A tyrosine on a β-strand sits amid the site, with greasy side chains beside it and asparagine-rich loops around it. It belongs to the target, a GIY-YIG domain-containing protein from Clavicipitaceae fungi.

Target sequence: MFNNIPLNQIYTNINELSIICLIKKNLTKQIGIYSIVNNNDGKMYIGSSMNLAKRILEHINNKQSNIYLQNAISKYKLENFTLYNLEFLYTDNNLSKTELNIQLIEMEQKYLDLFDNKYNINPTAGKSRIGAKHTEATRELMSKVRQENP

Starting binder, a three-helix minibinder of 69 residues: MSSLEQWIEFIAGRGETAEDAAQMVEFAAGQLARAKKSGKQSPKSIASQERLLRALRRRYRELEREEAQ

Folding the sequences together gives this model.
């Protein structure tokens, strides 16, 4: 499996440029579920992305992040957080971007249900990314995914 | 079990071969040494990473023993 061990490294000291460079090197164009954990109290943020490096760097740079996570980073400082990628979604399948996103949401929900102590605002995956314009398209795609995975 | 312990145990279990677990141990140990040298992390953060490293080393020893059979 291409995305197993080199991509599943535990990233600490994520305030350091050398570690940020490793995150970019290893996680660019990777799809999956990640956790950012406060080492002081075990509270975590669980998220998903079609580009893990980009999304993780958004959190590190406090751009389009989560307000509760960012408040914690401000209080406890970024150096006291750990990044771990919980699971990767394969890119060598011939799934459309929309089908991949549906699988990603389902995978994220698994981890949201697994851990209790979270910064996440919404306990249901995908609600923070689904606006009003996404609702009808999402229903149709969920029906398609159900047909392909009985 | 605390959510930190649950997360640590989940991560430690992701090493499915002794080689994988060894790489996780090596990287985590290096990161912890850097954190201790810099002095920037809280005592609780250092302690949490020490717990993680112990869990990773335990997993490595389990896998090494199983593969030697």
């Amino acid at each position: 499996m291409f995305n197993n061990i080199p991509l599943n490294q535990i990233y600490t000291n994520i305030n350091e440029l050398s570690i940020i460079c490793l995150i970019k090197k290893n996680l660019t164009k990777q799809i999956g579920i990640y956790s950012i954990v406060n080492n002081n109290d075990g509270k975590m943020y669980i998220g998903s992305s079609m580009n893990l490096a980009k999304r993780i760097l958004e959190h590190i740079n406090n751009k389009q992040s989560n307000i509760y996570l960012q408040n914690a980073i401000s209080k406890y400082k970024l150096e006291n957080f750990t990044l771990y990628n919980l699971e990767f979604l394969y890119t060598d399948n011939n799934l459309s971007k929309t089908e991949l996103n549906i699988q990603l949401i389902e995978m994220e929900q698994k981890y949201l249900d697994l851990f209790d102590n979270k910064y996440n605002i919404n306990p249901t995956a995908g609600k923070s990314r689904i606006g009003a314009k996404h609702t009808e398209a999402t229903r149709e795609l969920m029906s398609k995914v159900r047909q392909e995975n009985p | 079990m605390s959510s930190l312990e649950q997360w640590i145990e989940f991560i430690a279990g992701r090493g499915e071969t002794a080689e994988d677990a060894a790489q996780m141990v090596e990287f985590a140990a290096g990161q912890l040494a850097r954190a201790k040298k810099s002095g920037k992390q809280s005592p609780k953060s250092i302690a949490s990473q020490e717990r993680l490293l112990r869990a990773l080393r335990r997993r490595y020893r389990e896998l090494e023993r199983e593969e030697a059979q």

Structures and changes in binding are all predicted here, and none is measured.

That tyrosine is the target's Tyr84. The binder's first helix lays Trp7 against it and against target Val37, Met44, Thr82 and Phe115, while the second and third helices reach the surrounding loops. Every replacement is in the binder, and the starting design is the current lead until a candidate improves on it.

Problem: What do S3H, K40N and S48H do together?

Solution: Predicted affinity decreases. Ser3, in the first helix, hydrogen-bonds to the target's Gly42 backbone and Asn117, whereas histidine only rests against Asn117. His48 trades a bond to the target's Asn39 backbone for one to Tyr84, and the loop's Asn40 still touches target Glu79. The larger rings may fit poorly where serines sat.

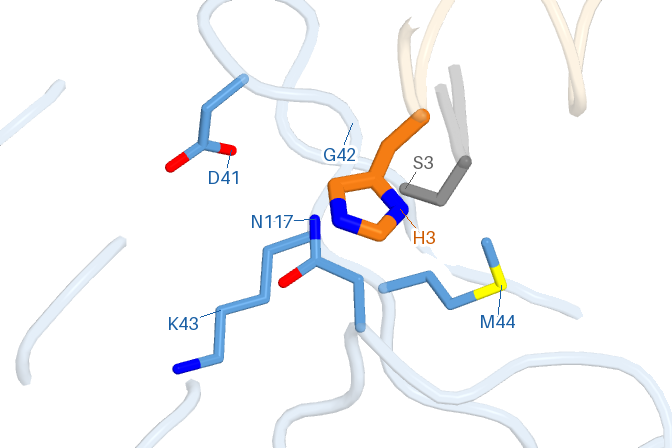
S3H near target Gly42 and Asn117, with the old side chain gray, the new one orange and the target's residues blue. Each close-up shows one of several predicted models, with close polar atoms joined by dashes; some don't hold up in repeat predictions, and the text doesn't count them.

Problem: How does a candidate with F10M, K40M and L56Y fare?

Solution: It is a far poorer predicted binder. No reliable placement emerges, so the new contacts are unknown. In the lead, Phe10 lies against target Leu86, Tyr111 and Phe115, a hydrophobic patch that may suit a flat ring better than flexible methionine.

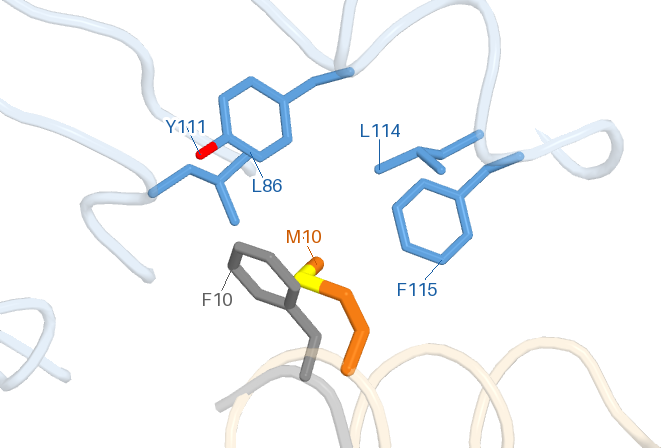
F10M beside target Leu86, Tyr111 and Phe115.

Problem: Now take Q31R and R34F in the second helix, with L56Y in the third. What follows?

Solution: Predicted affinity decreases sharply, and the binder shifts. Gln31 hydrogen-bonds to target Thr12 and Asn13, which arginine merely grazes. Phe34 touches target Glu16 but cannot keep arginine's salt bridge, and Tyr56 finds no lasting partner.

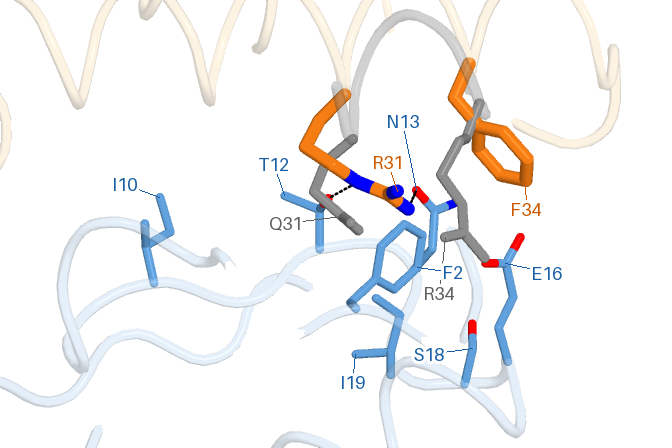
Q31R and R34F near target Thr12, Asn13 and Glu16.

Problem: What comes of L4F, A35L and Q41N?

Solution: A much poorer predicted binder results. Phe4 gives up leucine's contact with target Gly42. Asn41, a carbon shorter than glutamine, loses the hydrogen bonds to target Asn13 and the Glu79 backbone. Leu35 makes fuller contact with that Asn13, apparently too little to compensate.

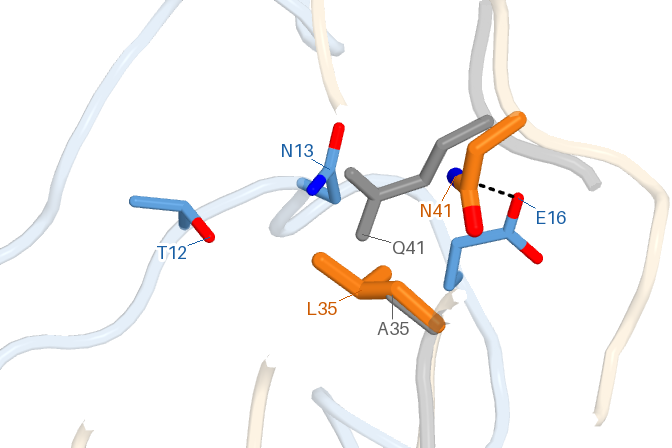
Q41N and A35L near target Thr12, Asn13 and Glu16, with the old binder laid onto the new pose.

Problem: Which way do R14M, K40Y and S45T move the prediction?

Solution: Predicted affinity decreases greatly. Met14 moves from target Tyr84 to Leu86, Tyr40 stays against target Glu79, and Thr45 switches its hydrogen bond from target Asn39 to Asn80. These modest changes explain little, though the binder's Ser3 and Trp7 also lose bonds to target Gly42 and Ser35.

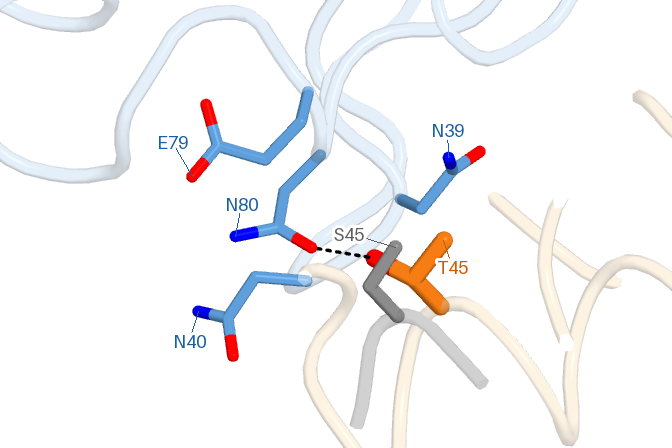
S45T among target Asn39, Asn40 and Asn80.

Problem: What happens with L4R, Q31N and S48T, one in each helix?

Solution: Predicted affinity increases, and this candidate becomes the current lead. The shorter Asn31 keeps a hydrogen bond to target Thr12 and exchanges those to Asn13 for one to the Ile10 backbone. Thr48 retains the hydroxyl bond to the target's Asn39 backbone, and Arg4 still lies on target Gly42. Binder Asp20 also gains a bond to target Asn8. The second helix may be seated better, but no replacement can be credited alone.

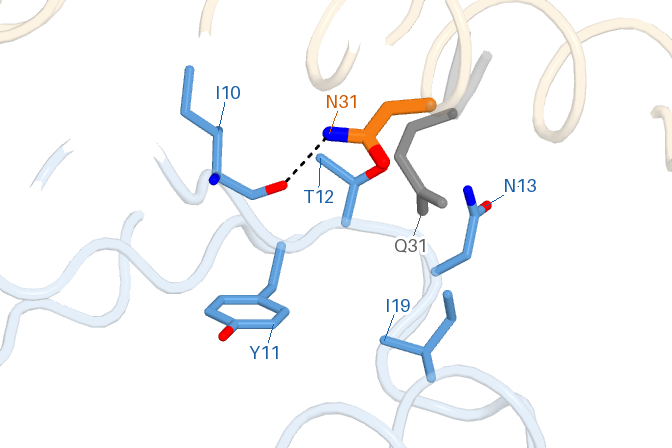
Q31N beside target Ile10, Thr12 and Asn13.

Problem: How does the current lead respond to I11T, S45E and T48D?

Solution: Predicted affinity decreases steeply, leaving no trustworthy pose. Threonine makes position 11 more polar where isoleucine meets target Ile10 and Tyr84. At 45 and 48, carboxylates replace hydroxyls that bond to target Asn39, and normally cannot donate hydrogen bonds. Any of these could be costly.

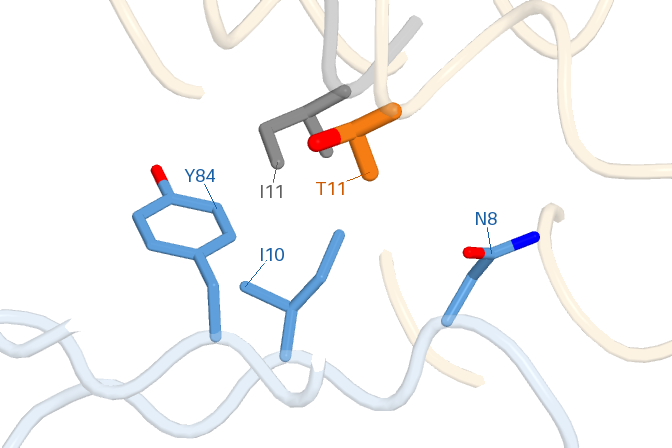
I11T near target Ile10 and Tyr84.

Problem: Consider R4L, I11V and K44E. What is their effect?

Solution: This is a better predicted binder, and all three replacements carry forward into the current lead. The restored Leu4 covers target Gly42, Val11 keeps target Tyr84 but lets go of Ile10, and Glu44 touches target Asn40 as lysine did. Binder Ser3 now bonds to the backbones of target Asp116 and Asn117, and Trp7 regains contact with Tyr84, although Phe10 loses target Leu114 and Phe115. The first helix may have settled more favorably.

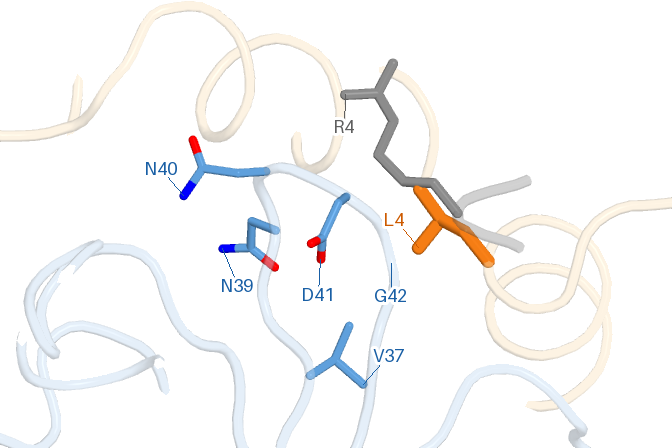
R4L near target Val37, Asp41 and Gly42.

Problem: What do S3Y, R14M and L56Y bring?

Solution: The candidate is a far poorer predicted binder, and it sits differently. Tyr3 touches target Asn117 without serine's hydrogen bonds to that loop. Met14 keeps target Tyr84 but loses Leu7 and the bond to the Leu86 backbone, while Tyr56 only brushes Tyr84. A bulky ring at position 3 plausibly keeps the helix from approaching the loop as before.

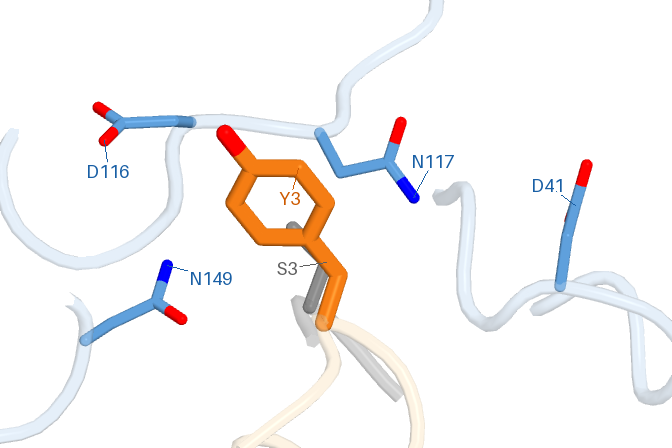
S3Y near target Asp116 and Asn117, with the old binder laid onto the new pose.

Problem: Where do R34E, E44R and T48V leave predicted affinity?

Solution: It decreases. Val48 has threonine's shape without its hydroxyl, so it touches target Asn39 but loses the backbone bond, a possible cause. Arg44 gains a bond to the target's Asn40 backbone, and position 34 is marginal before and after. Binder Asp20 and Gln23 also lose their bonds to target Asn8.

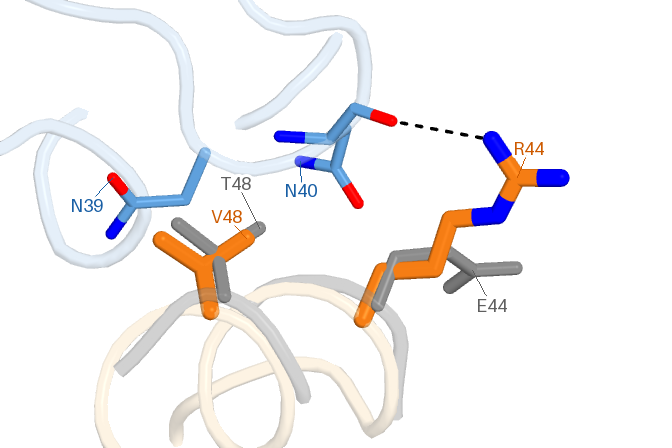
E44R and T48V beside target Asn39 and Asn40.

Problem: What should we expect from S3D, F27L and R34L?

Solution: We get a poorer predicted binder. Asp3 keeps a bond to the target's Asn117 backbone but brings a negative charge close to Asp116, which probably repels it. In the second helix, Leu27 leaves target Asn8 and Gln9 for Ile10, and Leu34 gains contact with target Asn13 and Ile19.

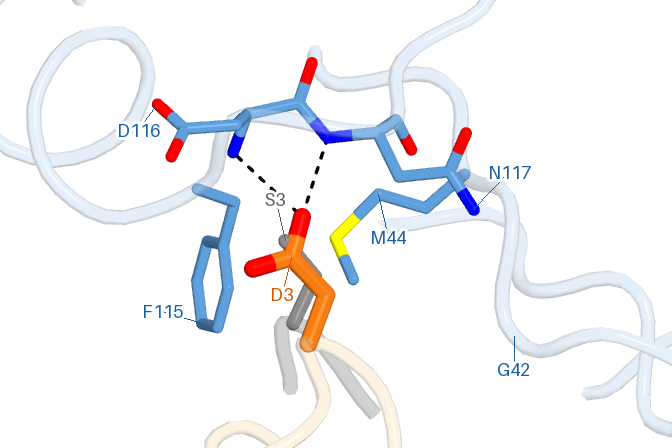
S3D beside target Asp116 and Asn117.

Problem: How do S3F, R14Y and K40N work out?

Solution: There is a large decrease in predicted affinity, and the binder cannot be placed with confidence. Phenylalanine has no hydroxyl to offer target Asp116 and Asn117, and tyrosine may struggle to copy arginine's bond to the target's Leu86 backbone. Lys40 has little contact to lose.

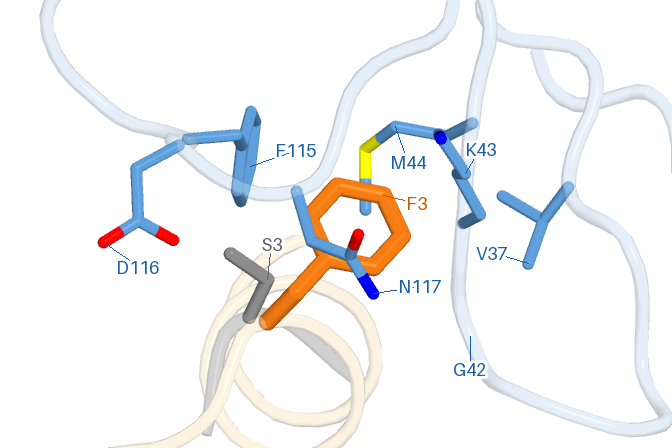
S3F near target Phe115, Asp116 and Asn117, with the variant laid onto the earlier design's pose.

Problem: What about R14T, R34E and Q41V?

Solution: Predicted affinity is about unchanged, and the current lead stays. Thr14 hydrogen-bonds to target Tyr84 in place of arginine's contacts. Val41 touches target Glu79 without glutamine's bonds, and Glu34 remains peripheral. The binder's bonds to target Asn4 and Asn8 vanish too. These lost bonds seem dispensable, unless the new one offsets them.

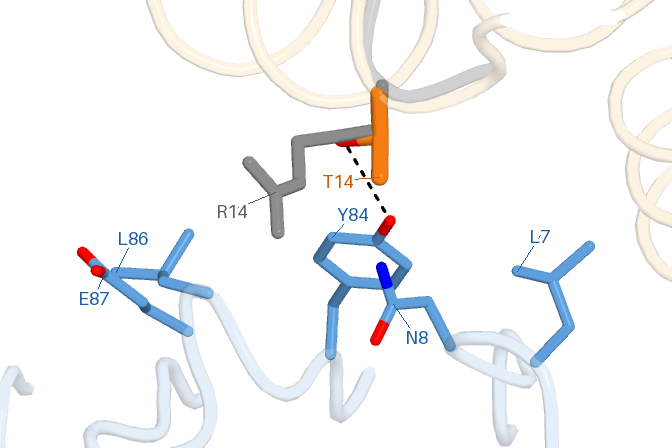
R14T near target Leu7, Tyr84 and Leu86.

Problem: What is the result of L4K, F10M and F27K?

Solution: Predicted affinity decreases markedly. Lys4 adds a bond to the target's Asn39 backbone, Met10 touches target Leu86, Tyr111 and Phe115, and Lys27 keeps target Asn8 while trading Gln9 for Ile10. The contacts alone do not explain the drop, but flexible chains may cover these surfaces less well than two aromatic rings.

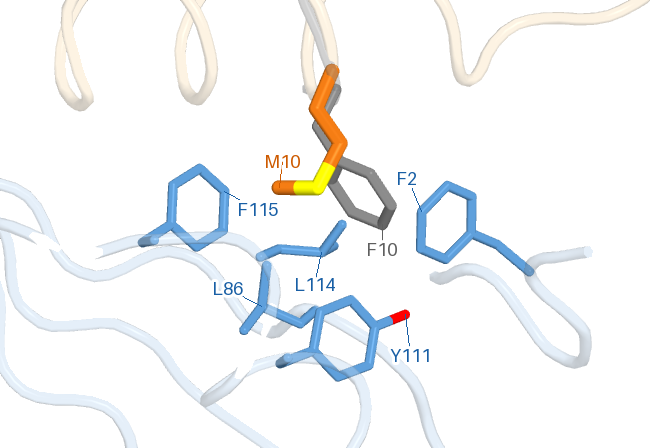
F10M among target Leu86, Tyr111 and Phe115.

Problem: Suppose the replacements are S3T, F27R and S42F. What then?

Solution: The candidate is a much poorer predicted binder, with a displaced pose. Thr3 leaves target Asp116 and Asn117 and just skims Tyr84, while Arg27 loses target Asn8 and Gln9. Phe42 abandons the loop serine's bonds to target Asn40 and Asn80 and meets Asn26 instead. With so much movement, threonine itself may not be at fault.

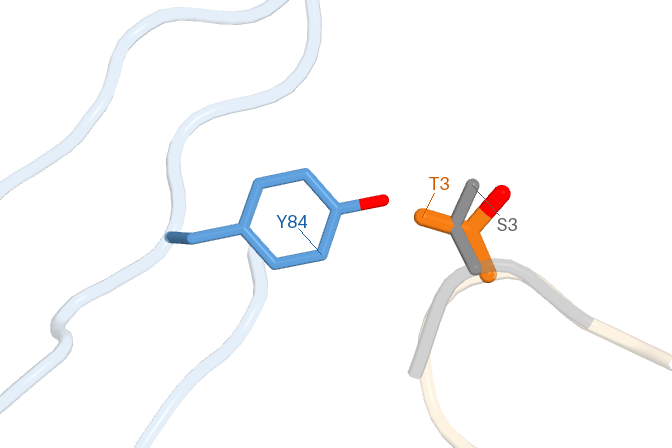
S3T with target Tyr84, the old binder laid onto the new pose.

Problem: How do D20S, F27Y and E44P compare with the current lead?

Solution: Predicted affinity holds about level, so none is kept. Tyr27 preserves the ring against target Asn8 and Gln9, and Pro44, early in the third helix, still touches target Asn40. Ser20 drops aspartate's bonds to target Asn4 and Asn8, again suggesting that these contribute little.

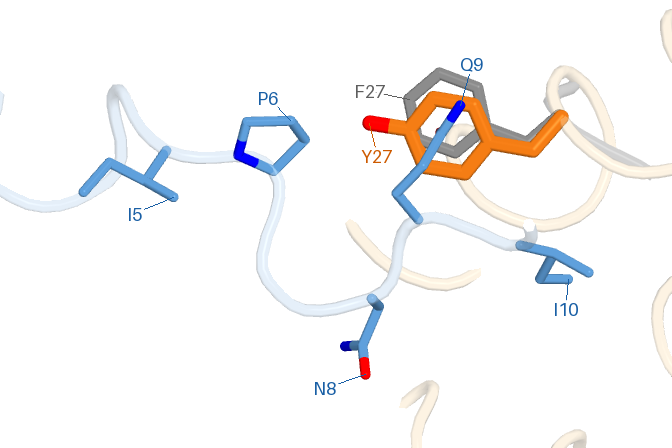
F27Y beside target Asn8 and Gln9.

Problem: What do R14Q, D20R and Q23V change?

Solution: They make a poorer predicted binder. Gln14 keeps target Tyr84 but not the Leu86 backbone bond. Arg20 scarcely reaches target Asn8, Val23 moves from it to Pro6, and binder Met24 and Phe27 lose it as well. This broad retreat from Asn8 may matter more than any one bond, despite a new salt bridge between binder Arg34 and target Glu16.

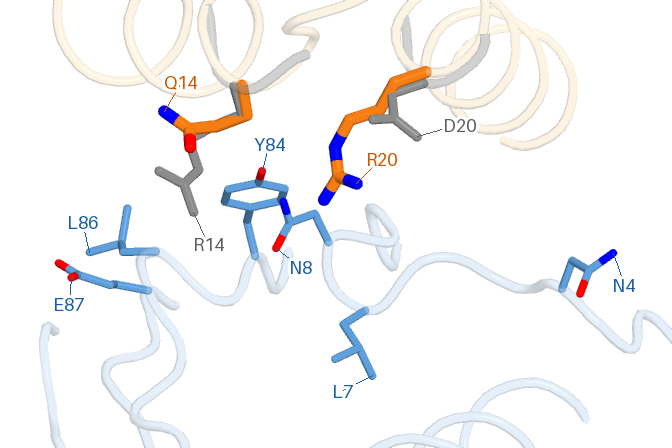
D20R and R14Q near target Asn4, Asn8, Tyr84 and Leu86.

Problem: How does the prediction respond to S42A, Q49E and L52Q?

Solution: Predicted affinity decreases substantially as the binder shifts position. Ala42 keeps its backbone bond to target Asn80 but lacks a hydroxyl for Asn40. Glu49 settles against target Thr12, while polar Gln52 nearly loses target Ile10. That may remove a hydrophobic support for the third helix.

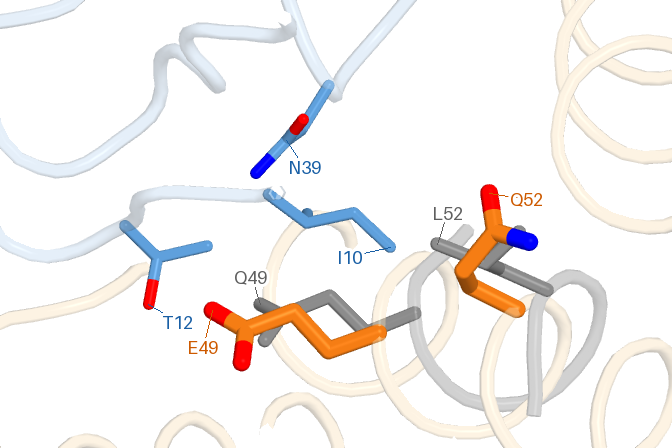
Q49E and L52Q near target Ile10, Thr12 and Asn39.

Problem: What happens on combining V11I, F27K and E44K?

Solution: A far poorer predicted binder emerges. Ile11 and Lys44, both starting residues, keep the contacts with target Tyr84 and Asn40. Lys27 leaves target Asn8 and Gln9 for Leu7 and Ile10, putting a charged side chain beside greasy ones. Binder Ser3 and Trp7 also lose hydrogen bonds. The lost ring is a suspect, but so are the two reversions.

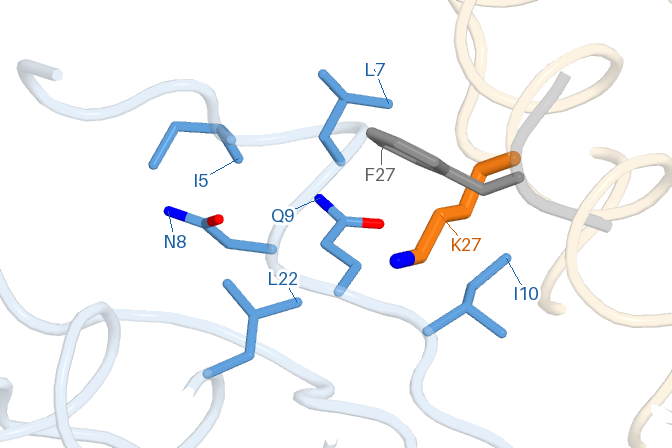
F27K near target Leu7, Asn8, Gln9 and Ile10.

The best design overall is the lead reached with R4L, I11V and K44E. It differs from the start by I11V, Q31N, K44E and S48T, and is a far better predicted binder with a confidently modelled interface.

Final sequence: MSSLEQWIEFVAGRGETAEDAAQMVEFAAGNLARAKKSGKQSPESIATQERLLRALRRRYRELEREEAQ

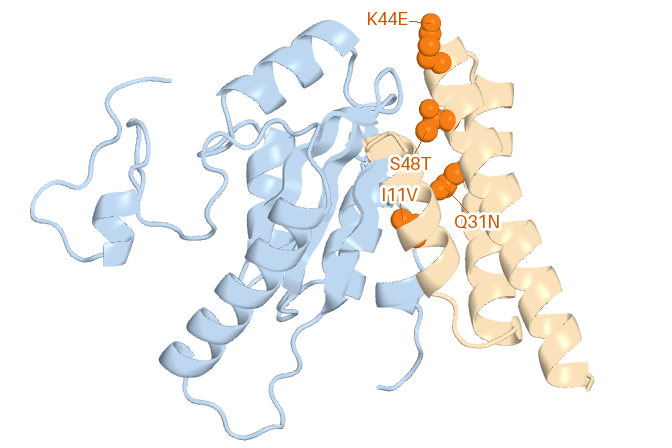
The final complex, with the target pale blue, the binder pale orange and the side chains that differ from the start as orange spheres.

What does this target want? Since replacements come in groups, each preference is an inference. The predictions favor a hydrophobic face on the first helix: Phe10 against target Leu86 and Tyr111, Val11 against target Tyr84, and Trp7, which is never replaced, spanning the central patch and bonding to target Ser35. They favor a small, neutral serine at position 3 for target Asp116 and Asn117, an aromatic ring at 27 over target Asn8 and Gln9, and leucine at 52 against target Ile10.

Around that core, they favor short polar side chains: Asn31 for the target's Ile10 backbone and Thr12, Ser42 for target Asn40, and Ser45 and Thr48 for target Asn39. Positions 14, 20, 34, 41 and 44 tolerate some substitutions. The predictions argue against bulk or negative charge at 3, methionine at 10, positive charge at 27, tyrosine at 56, and removing the hydroxyls that face the target's asparagine-rich loop.